The binder covered a stretch of exposed strand and loop on its target, a putative pre-16S rRNA nuclease from the Parcubacteria group, along with parts of the neighbouring helices. This surface offered aromatic and aliphatic side chains bordered by charged ones. All structures and binding effects here were model predictions, and experiments might show otherwise.

Target sequence: MKLLAIDWGEKRLGLAISQDEKWAFPWKVLEITGLTKAIEAISEIIEAEKIETLVIGLPIGLNGKDTEQTSRIREIVADLRNVLEVPVETVDERLTSEAAEKLNLESGKTKGPTDAVAAAQILETFLQQKNS

Starting binder: QTYLGIVEEGDNVIITIMDDEQKVIFQLPKENVKIDKDGDGVTIYLDGDGDKFEGYMKYDKDPNMFSISSEDAKELLDILKKSGQNVFTRTLQ

Predicted complex (target, then binder):
């Protein structure tokens, strides 16, 4: 199964891809010029790369409550589900942030993740949940 | 099987190396790396002409992802540890 994950930022989309459901690779970063253009770009990628599932990170607050950003991403997910022919799944980003913090502490040399790296963490979390 | 991913992000290049044992991601300034594509392979030059890695084989329809040997991956990792900033490491043992 070929999967695409998105870290949906304010200025950029971080993209990650998995060819075989084992590993997630940071793949691309797209500039956001508008929601309609972003959805069109995603649709084109899904068709060109034959993506079978789209995964979106949900930035849920640490207290388990939606923030303004969470609500905005949920609306985007709803729009994507209405337009796209593939399943749109979500991942709680609290799970990805916690994993990234542990890895940063072990390495001792890392900055925070880039947009594409963040998308790969989202996809990796989805794959771990799916394969467990 | 070992995979190599290459992403350009702003003024940086992000290089991912991953196999069954680890996933490592490095970030390098774009000016410190030169990437030449030749047929179905790629050559990566780091820190000028002194350090060089050649990768061959692409995944179909993805110009930024490669399948490489374990030996090539070890060579590239050694070079990246000297030249790049490690931004992610995950080890499965």
């Amino acid at each position: 199964m070929k999967l695409l994950a998105i870290d949906w930022g304010e200025k950029r989309l971080g993209l990650a891809i998995s060819q075989d459901e084992k590993w997630a690779f940071p793949w691309k970063v797209l500039e956001i010029t508008g929601l309609t253009k972003a959805i069109e770009a995603i649709s084109e990628i899904i068709e060109a790369e034959k993506i079978e599932t789209l995964v979106i990170g949900l930035p849920i607050g640490l207290n388990g409550k939606d923030t303004e950003q969470t609500s905005r991403i949920r609306e985007i997910v709803a729009d994507l589900r209405n337009v796209l022919e593939v399943p749109v799944e979500t991942v709680d980003e609290r799970l990805t942030s916690e994993a990234a913090e542990k890895l940063n502490l072990e390495s001792g040399k890392t900055k925070g993740p880039t947009d594409a790296v963040a998308a790969a963490q989202i996809l990796e979390t989805f794959l771990q949940q799916k394969n467990s | 099987q070992t995979y190599l991913g290459i992403v350009e992000e702003g003024d940086n290049v992000i290089i991912t190396i991953m196999d069954d044992e680890q996933k490592v991601i490095f970030q390098l300034p774009k000016e410190n790396v030169k990437i030449d594509k030749d047929g179905d392979g790629v050559t990566i030059y780091l820190d000028g002409d002194g350090d060089k890695f050649e990768g061959y084989m692409k995944y179909d329809k993805d110009p930024n992802m490669f399948s490489i040997s374990s030996e090539d991956a070890k060579e590239l990792l050694d070079i990246l540890k000297k030249s790049g900033q490690n931004v992610f490491t995950r080890t499965l043992q």

The first round combined V7Y, I14L and I25Q. The binder's Val7 had rested on the target's Pro26 and Trp27, Ile14 on its Thr114, and Ile25 on its Pro26 and Val117. The sequence containing them was predicted to bind more loosely. It had no reliable pose, so new contacts could not be read. A bulky ring or a polar amide may have suited this closely packed patch poorly.

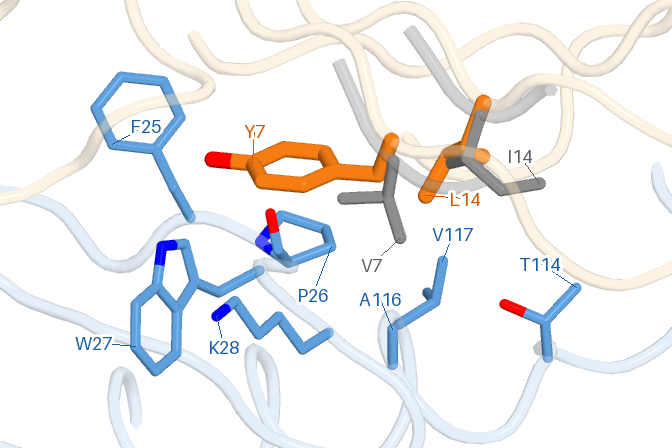
V7Y and I14L, with the variant laid onto the earlier pose, near the target's Pro26, Trp27 and Thr114; old side chains are gray, new ones orange and target residues blue. The close-ups each come from a single predicted structure, whose polar contacts are dashed; the description keeps to bonds found in a majority of the models.

Next came G10E, K23M and T89S. The binder's Gly10 had no stable contact, and Thr89 grazed the target's Leu103. Lys23 lay against the target's Trp23, hydrogen-bonded to its Ala24 backbone and paired with its Glu124. Carrying these substitutions, the binder was expected to attach far more firmly, and this became the best design so far. Glu10 formed a salt bridge with the target's Arg12, Met23 kept only the tryptophan packing, and Ser89 made no lasting contact. The new charge pair and a nonpolar neighbour for the indole were both plausible contributors.

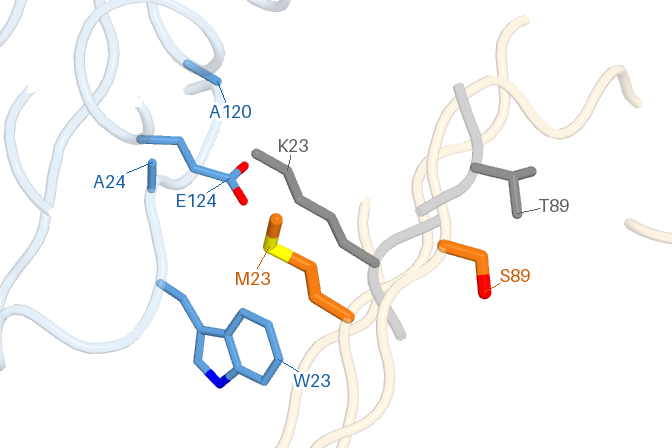
K23M and T89S, with the target's Trp23, Ala24 and Glu124.

Round three tried E21G, I25L and D62N. The binder's Glu21 brushed the target's Trp23, Ile25 sat on its Pro26, and Asp62 packed against and hydrogen-bonded to its Trp27. My read from the prediction was a probable loss in affinity. Leu25 added the target's Val117, Asn62 shifted to its Gln19, and the binder's Asp19 and Asp20 lost their backbone hydrogen bonds to the target. Glycine may have loosened that loop.

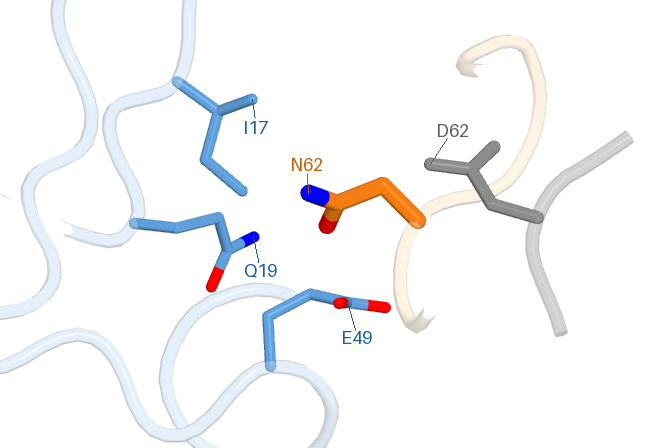
D62N, with the old binder laid onto the new pose, near the target's Ile17, Gln19 and Glu49.

V7E, E10D and R90Q followed. The binder's Val7 was packed against the target's Trp27, Lys28 and Ala116, and Glu10 paired with its Arg12. Arg90 lay on the target's Trp23, bonded to its Lys22 backbone and formed a salt bridge with its Glu124. This sequence was predicted to bind far more loosely, and no dependable pose emerged. Putting a charge into a packed site, shortening one salt-bridge partner and neutralising another could each have hurt.

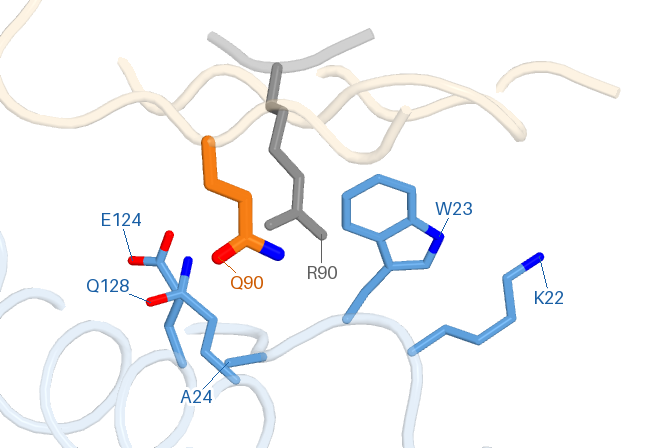
R90Q, with the target's Lys22, Trp23 and Glu124.

Round five made a single substitution, N86M, at a binder strand position with no steady hold on the target. The binder was expected to attach more firmly, so Met86 was carried forward. It made no consistent contact in this comparison either, but the binder's Val7 and Ile14 gained packing on the target's Pro26, and Met23 on its Ala24. I suspected an indirect effect, since methionine generally suits a strand better than asparagine does.

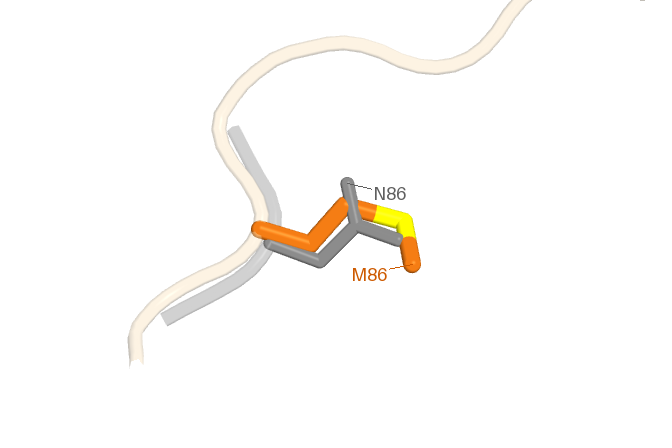
N86M, with no target residue close enough to be drawn.

D62S was then tested alone. In the best design so far, the binder's Asp62 had no persistent target contact. The modelling pointed to a probable loss in affinity. Ser62 only skimmed the target's Gln19, Trp27 and Glu49, while the binder's Gln85 came away from the target's Lys109. These contacts did not really explain the result, though the aspartate may have helped shape its own loop.

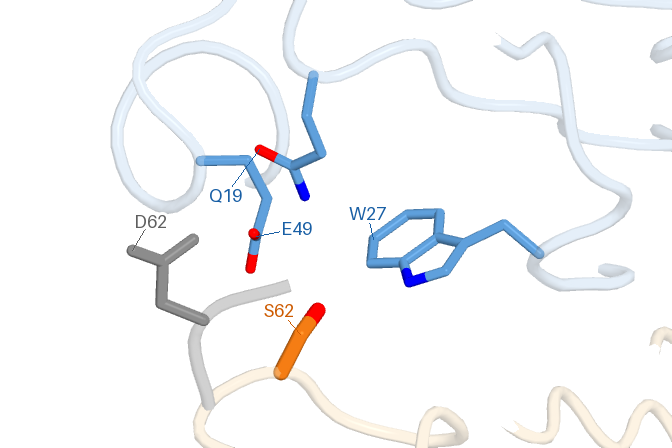
D62S, with the old binder laid onto the new pose, near the target's Gln19, Trp27 and Glu49.

Round seven introduced Q85R, where the binder's glutamine had leaned on the target's Lys109. The sequence containing it was predicted to bind more loosely. Arg85 packed on the target's Ser107 instead. A positive side chain was probably less welcome than a neutral one beside a target loop bearing both Lys109 and Lys111.

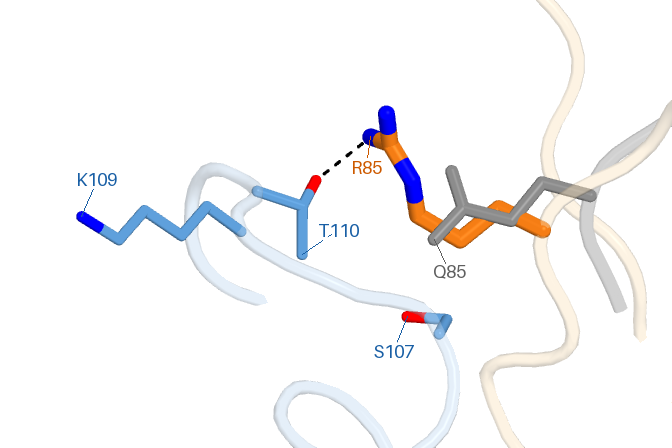
Q85R, with the target's Ser107, Lys109 and Thr110.

The next round brought together D62S, S69T and L92R. Of the binder's old residues, only Leu92 had a steady contact, with the target's Trp23. Carrying all three, the binder was expected to attach less firmly. Ser62 hydrogen-bonded to the target's Trp27, Arg92 lay along its Lys22 and Trp23, and Thr69 found no regular partner. D62S had already been unfavourable alone and might have accounted for the decline.

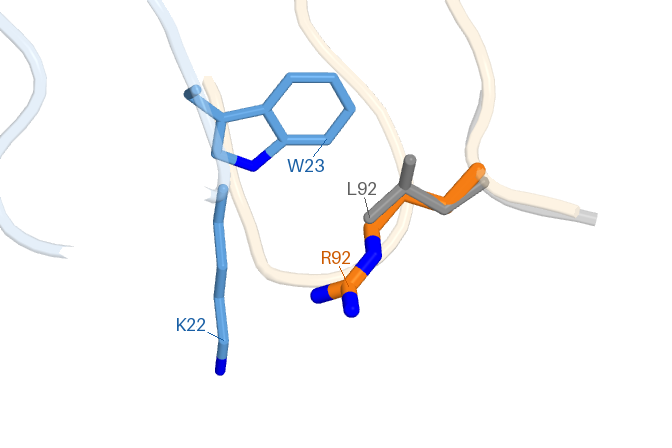
L92R, with the target's Lys22 and Trp23.

Round nine paired T16M with N64V. The binder's Thr16 lightly touched the target's Phe25 and Pro26, and Asn64 hydrogen-bonded to its Glu49. I read the prediction as a large loss in affinity. Met16 packed on both of those rings, but the binder's Ile14 lost the target's Pro26 and Met23 lost its Ala24. Val64, unable to hydrogen-bond through its side chain, merely grazed the target's Trp27. Crowding at one site and a missing polar contact at the other were both plausible causes.

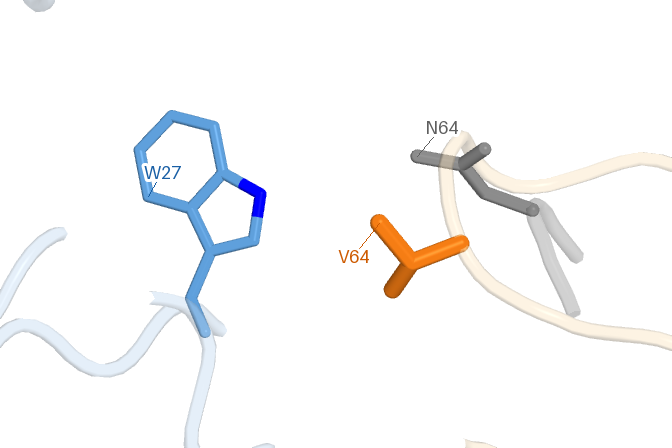
N64V, with the old binder laid onto the new pose, beside the target's Trp27.

D62S then appeared with N64Q and M65R. The binder's Asp62 had no firm partner, Asn64 bonded to the target's Glu49, and Met65 rested on its Phe25. This sequence was predicted to bind more loosely. Ser62 and Arg65 both hydrogen-bonded to the target's Gln19, and Gln64 packed on its Trp27. The new contacts apparently did not make up for those with the glutamate and phenylalanine, although D62S again clouded the interpretation.

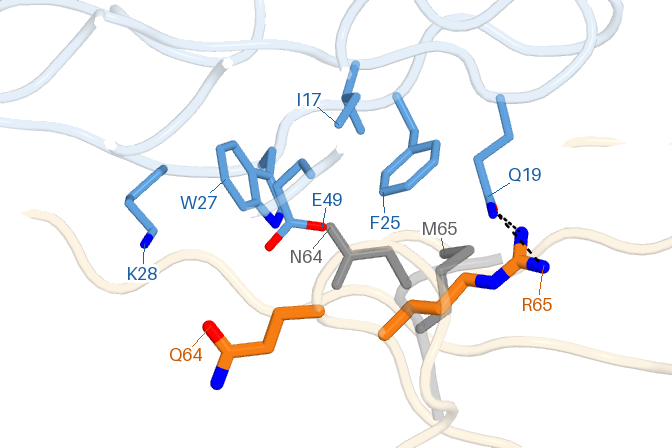
N64Q and M65R, with the target's Gln19, Phe25, Trp27 and Glu49.

Round eleven tested E10R, D19H and Q22L. The binder's Glu10 paired with the target's Arg12, Asp19 made a backbone hydrogen bond to its Trp23, and Gln22 just reached that tryptophan. With these substitutions, the binder was expected to attach much less firmly. Neither Arg10 nor His19 held a contact, and Leu22 stayed marginal. Facing the target's arginine with another arginine was a likely cost, as was losing the backbone bond.

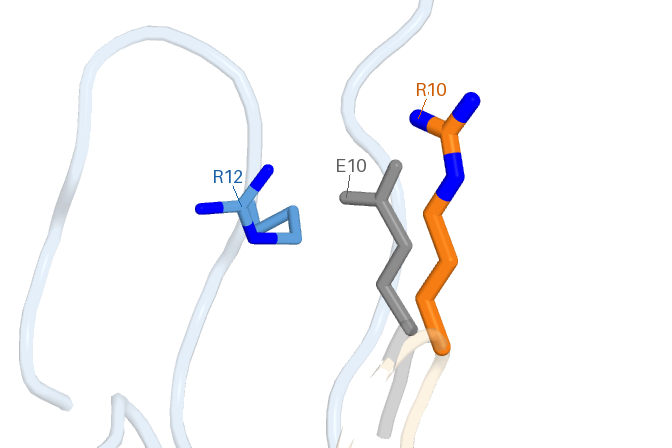
E10R, with the target's Arg12.

T16Y and L92Y placed aromatic rings where the binder's Thr16 had skimmed the target's Phe25 and Pro26, and where Leu92 had packed on its Trp23. The computed result suggested a large loss in affinity. Tyr16 packed on the same two residues and Tyr92 on the target's Lys22 and Trp23, yet the binder's Asp19 lost its backbone bond and Met23 again left the target's Ala24. As with methionine, extra bulk at position 16 may have displaced neighbouring contacts.

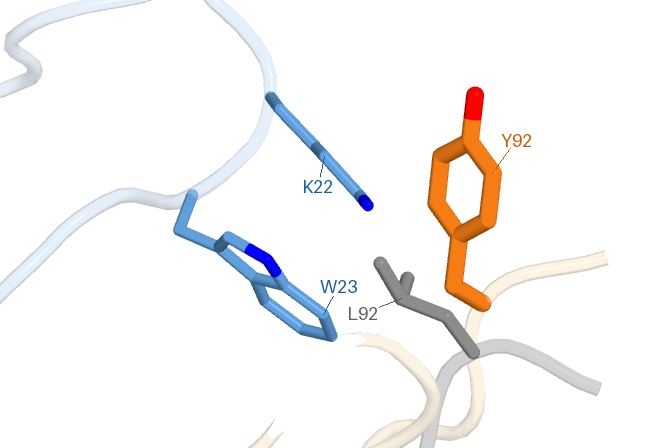
L92Y, with the target's Lys22 and Trp23.

Round thirteen made D20G and Q22K, at two binder residues that only brushed the target's Trp23. The sequence containing them was predicted to bind more loosely. Both replacements remained peripheral, but the binder's Asp19 lost its backbone bond to that tryptophan and Ile14 slipped off the target's Pro26. A more flexible loop could have been responsible, as could a new positive charge near the target's Lys22.

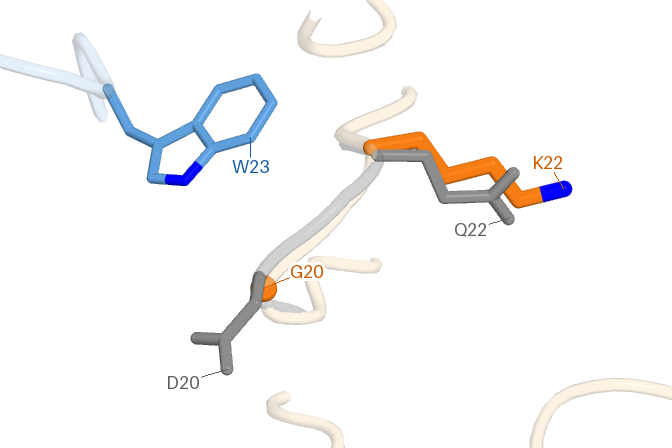
D20G and Q22K, with the target's Trp23.

Q27E and R90M came next. The binder's Gln27 was in slight contact with the target's Thr114, while Arg90 lay on its Trp23 and paired with its Glu124. Carrying the pair, the binder was expected to attach far less firmly. Glu27 stayed marginal, and Met90 packed on both of the arginine's partners but could form no salt bridge. Together with the R90Q round, this suggested that the charge mattered, though neither round isolated it.

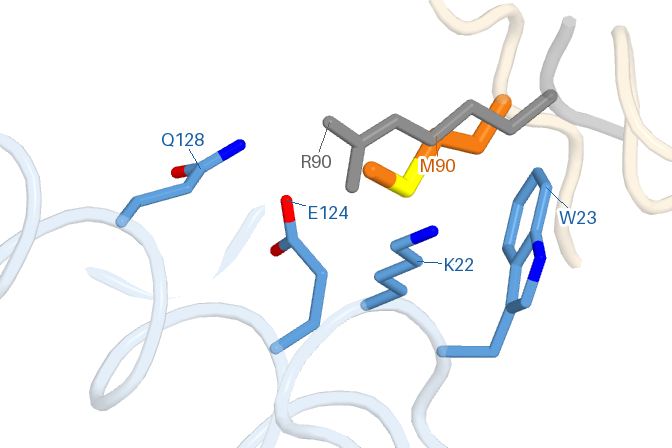
R90M, with the target's Lys22, Trp23 and Glu124.

Round fifteen combined E21V and P63Y. The binder's Glu21 grazed the target's Trp23, and Pro63 made a backbone hydrogen bond to its Gln19. My read of the model was a probable gain in affinity, and both substitutions were kept. Val21 stayed at the fringe and Tyr63 preserved the backbone bond. Next door, the binder's Asn64 gained hydrogen bonds to the target's Lys2 and Gln19, plus packing on its Ile17. Removing the proline may have let the asparagine settle in, although Val21 could also have contributed.

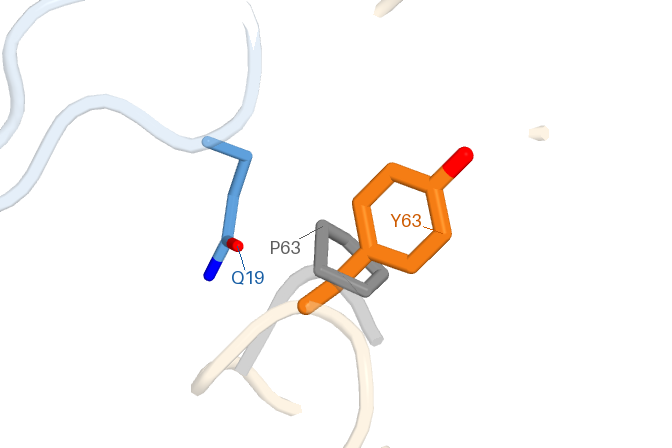
P63Y, with the target's Gln19.

F88M and L92R were then tried together. The binder's Phe88 rested on the target's Leu103, and Leu92 on its Lys22 and Trp23. This sequence was predicted to bind with about the same tightness, and it was not adopted. Met88 made only glancing contacts, while Arg92 kept both of the leucine's partners. Arginine's long aliphatic stem could presumably stand in for leucine, unless the two substitutions had offsetting effects.

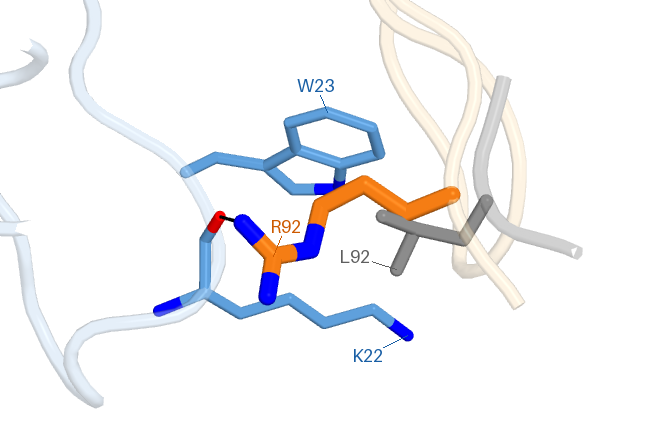
L92R, with the target's Lys22 and Trp23.

Round seventeen applied D62S, Y63L and N64Q. The binder's Asp62 brushed the target's Gln19, and Tyr63 bonded to it through the backbone. Asn64 hydrogen-bonded to the target's Lys2, Gln19 and Glu49 and packed on its Ile17, Phe25 and Trp27. The altered binder was expected to attach less firmly. Leu63 kept the backbone bond, but Gln64 lost the target's Lys2, Ile17 and Phe25. The longer amide probably fitted less well, with D62S possibly adding to the cost.

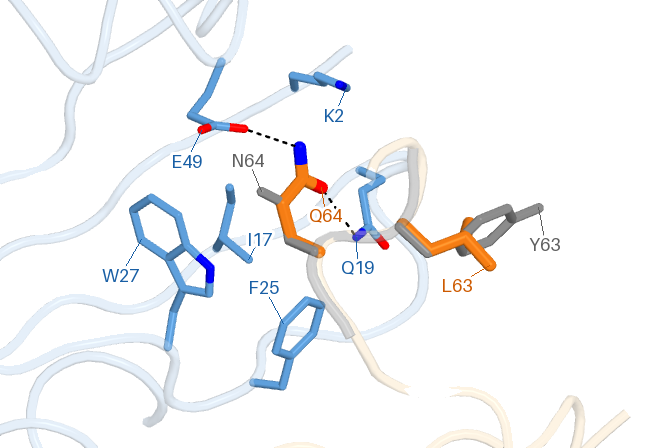
N64Q and Y63L, with the target's Lys2, Ile17, Gln19, Phe25, Trp27 and Glu49.

E9A, D62H and L92F followed. The binder's Glu9 packed on the target's Val29 and Thr114 and hydrogen-bonded to the latter, despite sitting near the like-charged Asp115. Asp62 grazed the target's Gln19, and Leu92 lay on its Lys22 and Trp23. I took the prediction as a probable loss in affinity. Ala9 retained only the valine contact, and Phe92 kept the leucine's partners. His62 packed on the target's Gln19, which lost its bonds to the binder's Tyr63 and Asn64. The missing hydrogen bonds may have outweighed any relief of charge repulsion.

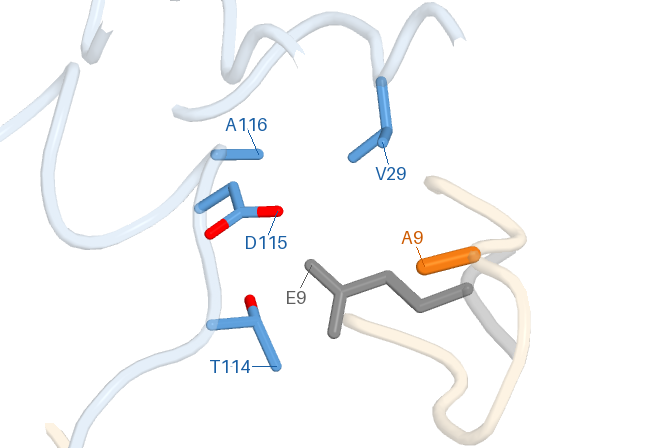
E9A, with the target's Val29, Thr114 and Asp115.

The best design overall came from round fifteen and carried G10E, E21V, K23M, P63Y, N86M and T89S. It had a confidently modelled interface and was predicted to bind far more tightly than the starting binder.

Final binder: QTYLGIVEEEDNVIITIMDDVQMVIFQLPKENVKIDKDGDGVTIYLDGDGDKFEGYMKYDKDYNMFSISSEDAKELLDILKKSGQMVFSRTLQ

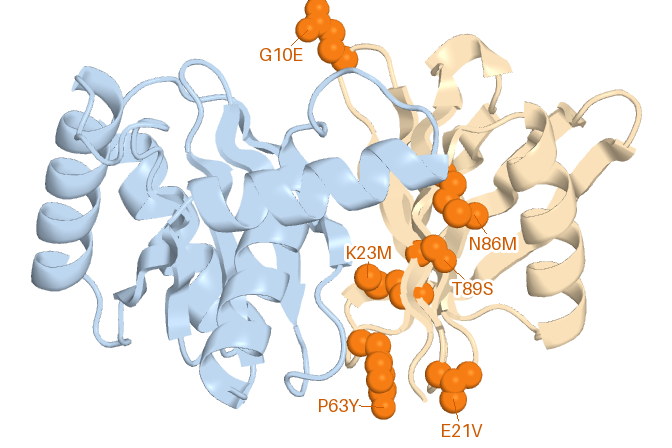
The whole final complex, with the target pale blue, the binder pale orange and the side chains that differ from the start as orange spheres.

The predictions favoured nonpolar cover for the target's stretch from Trp23 to Trp27, supplied by the binder's Val7, Ile14, Met18, Met23, Ile25 and Met65. Around it they favoured well-placed polar groups on the binder: Arg90 against the target's Glu124, Glu9 at its Thr114, Asn64 among its Lys2, Gln19 and Glu49, and backbone bonds from Asp19 and Asp20 to its Trp23 and Lys22. Glutamate also seemed preferable at binder position 10, although its salt bridge with the target's Arg12 was not a steady feature of the final model. Single substitutions supported methionine at 86, aspartate over serine at 62 and glutamine over arginine at 85.

The remaining cautions rested on combined substitutions and were less certain. The predictions went against bulk at binder position 16, large or charged residues at 7, glycine at 20 or 21, and replacing Asn64 or Arg90. Position 92 appeared to accept leucine or arginine, whereas aromatic rings there occurred only in designs predicted to bind more weakly.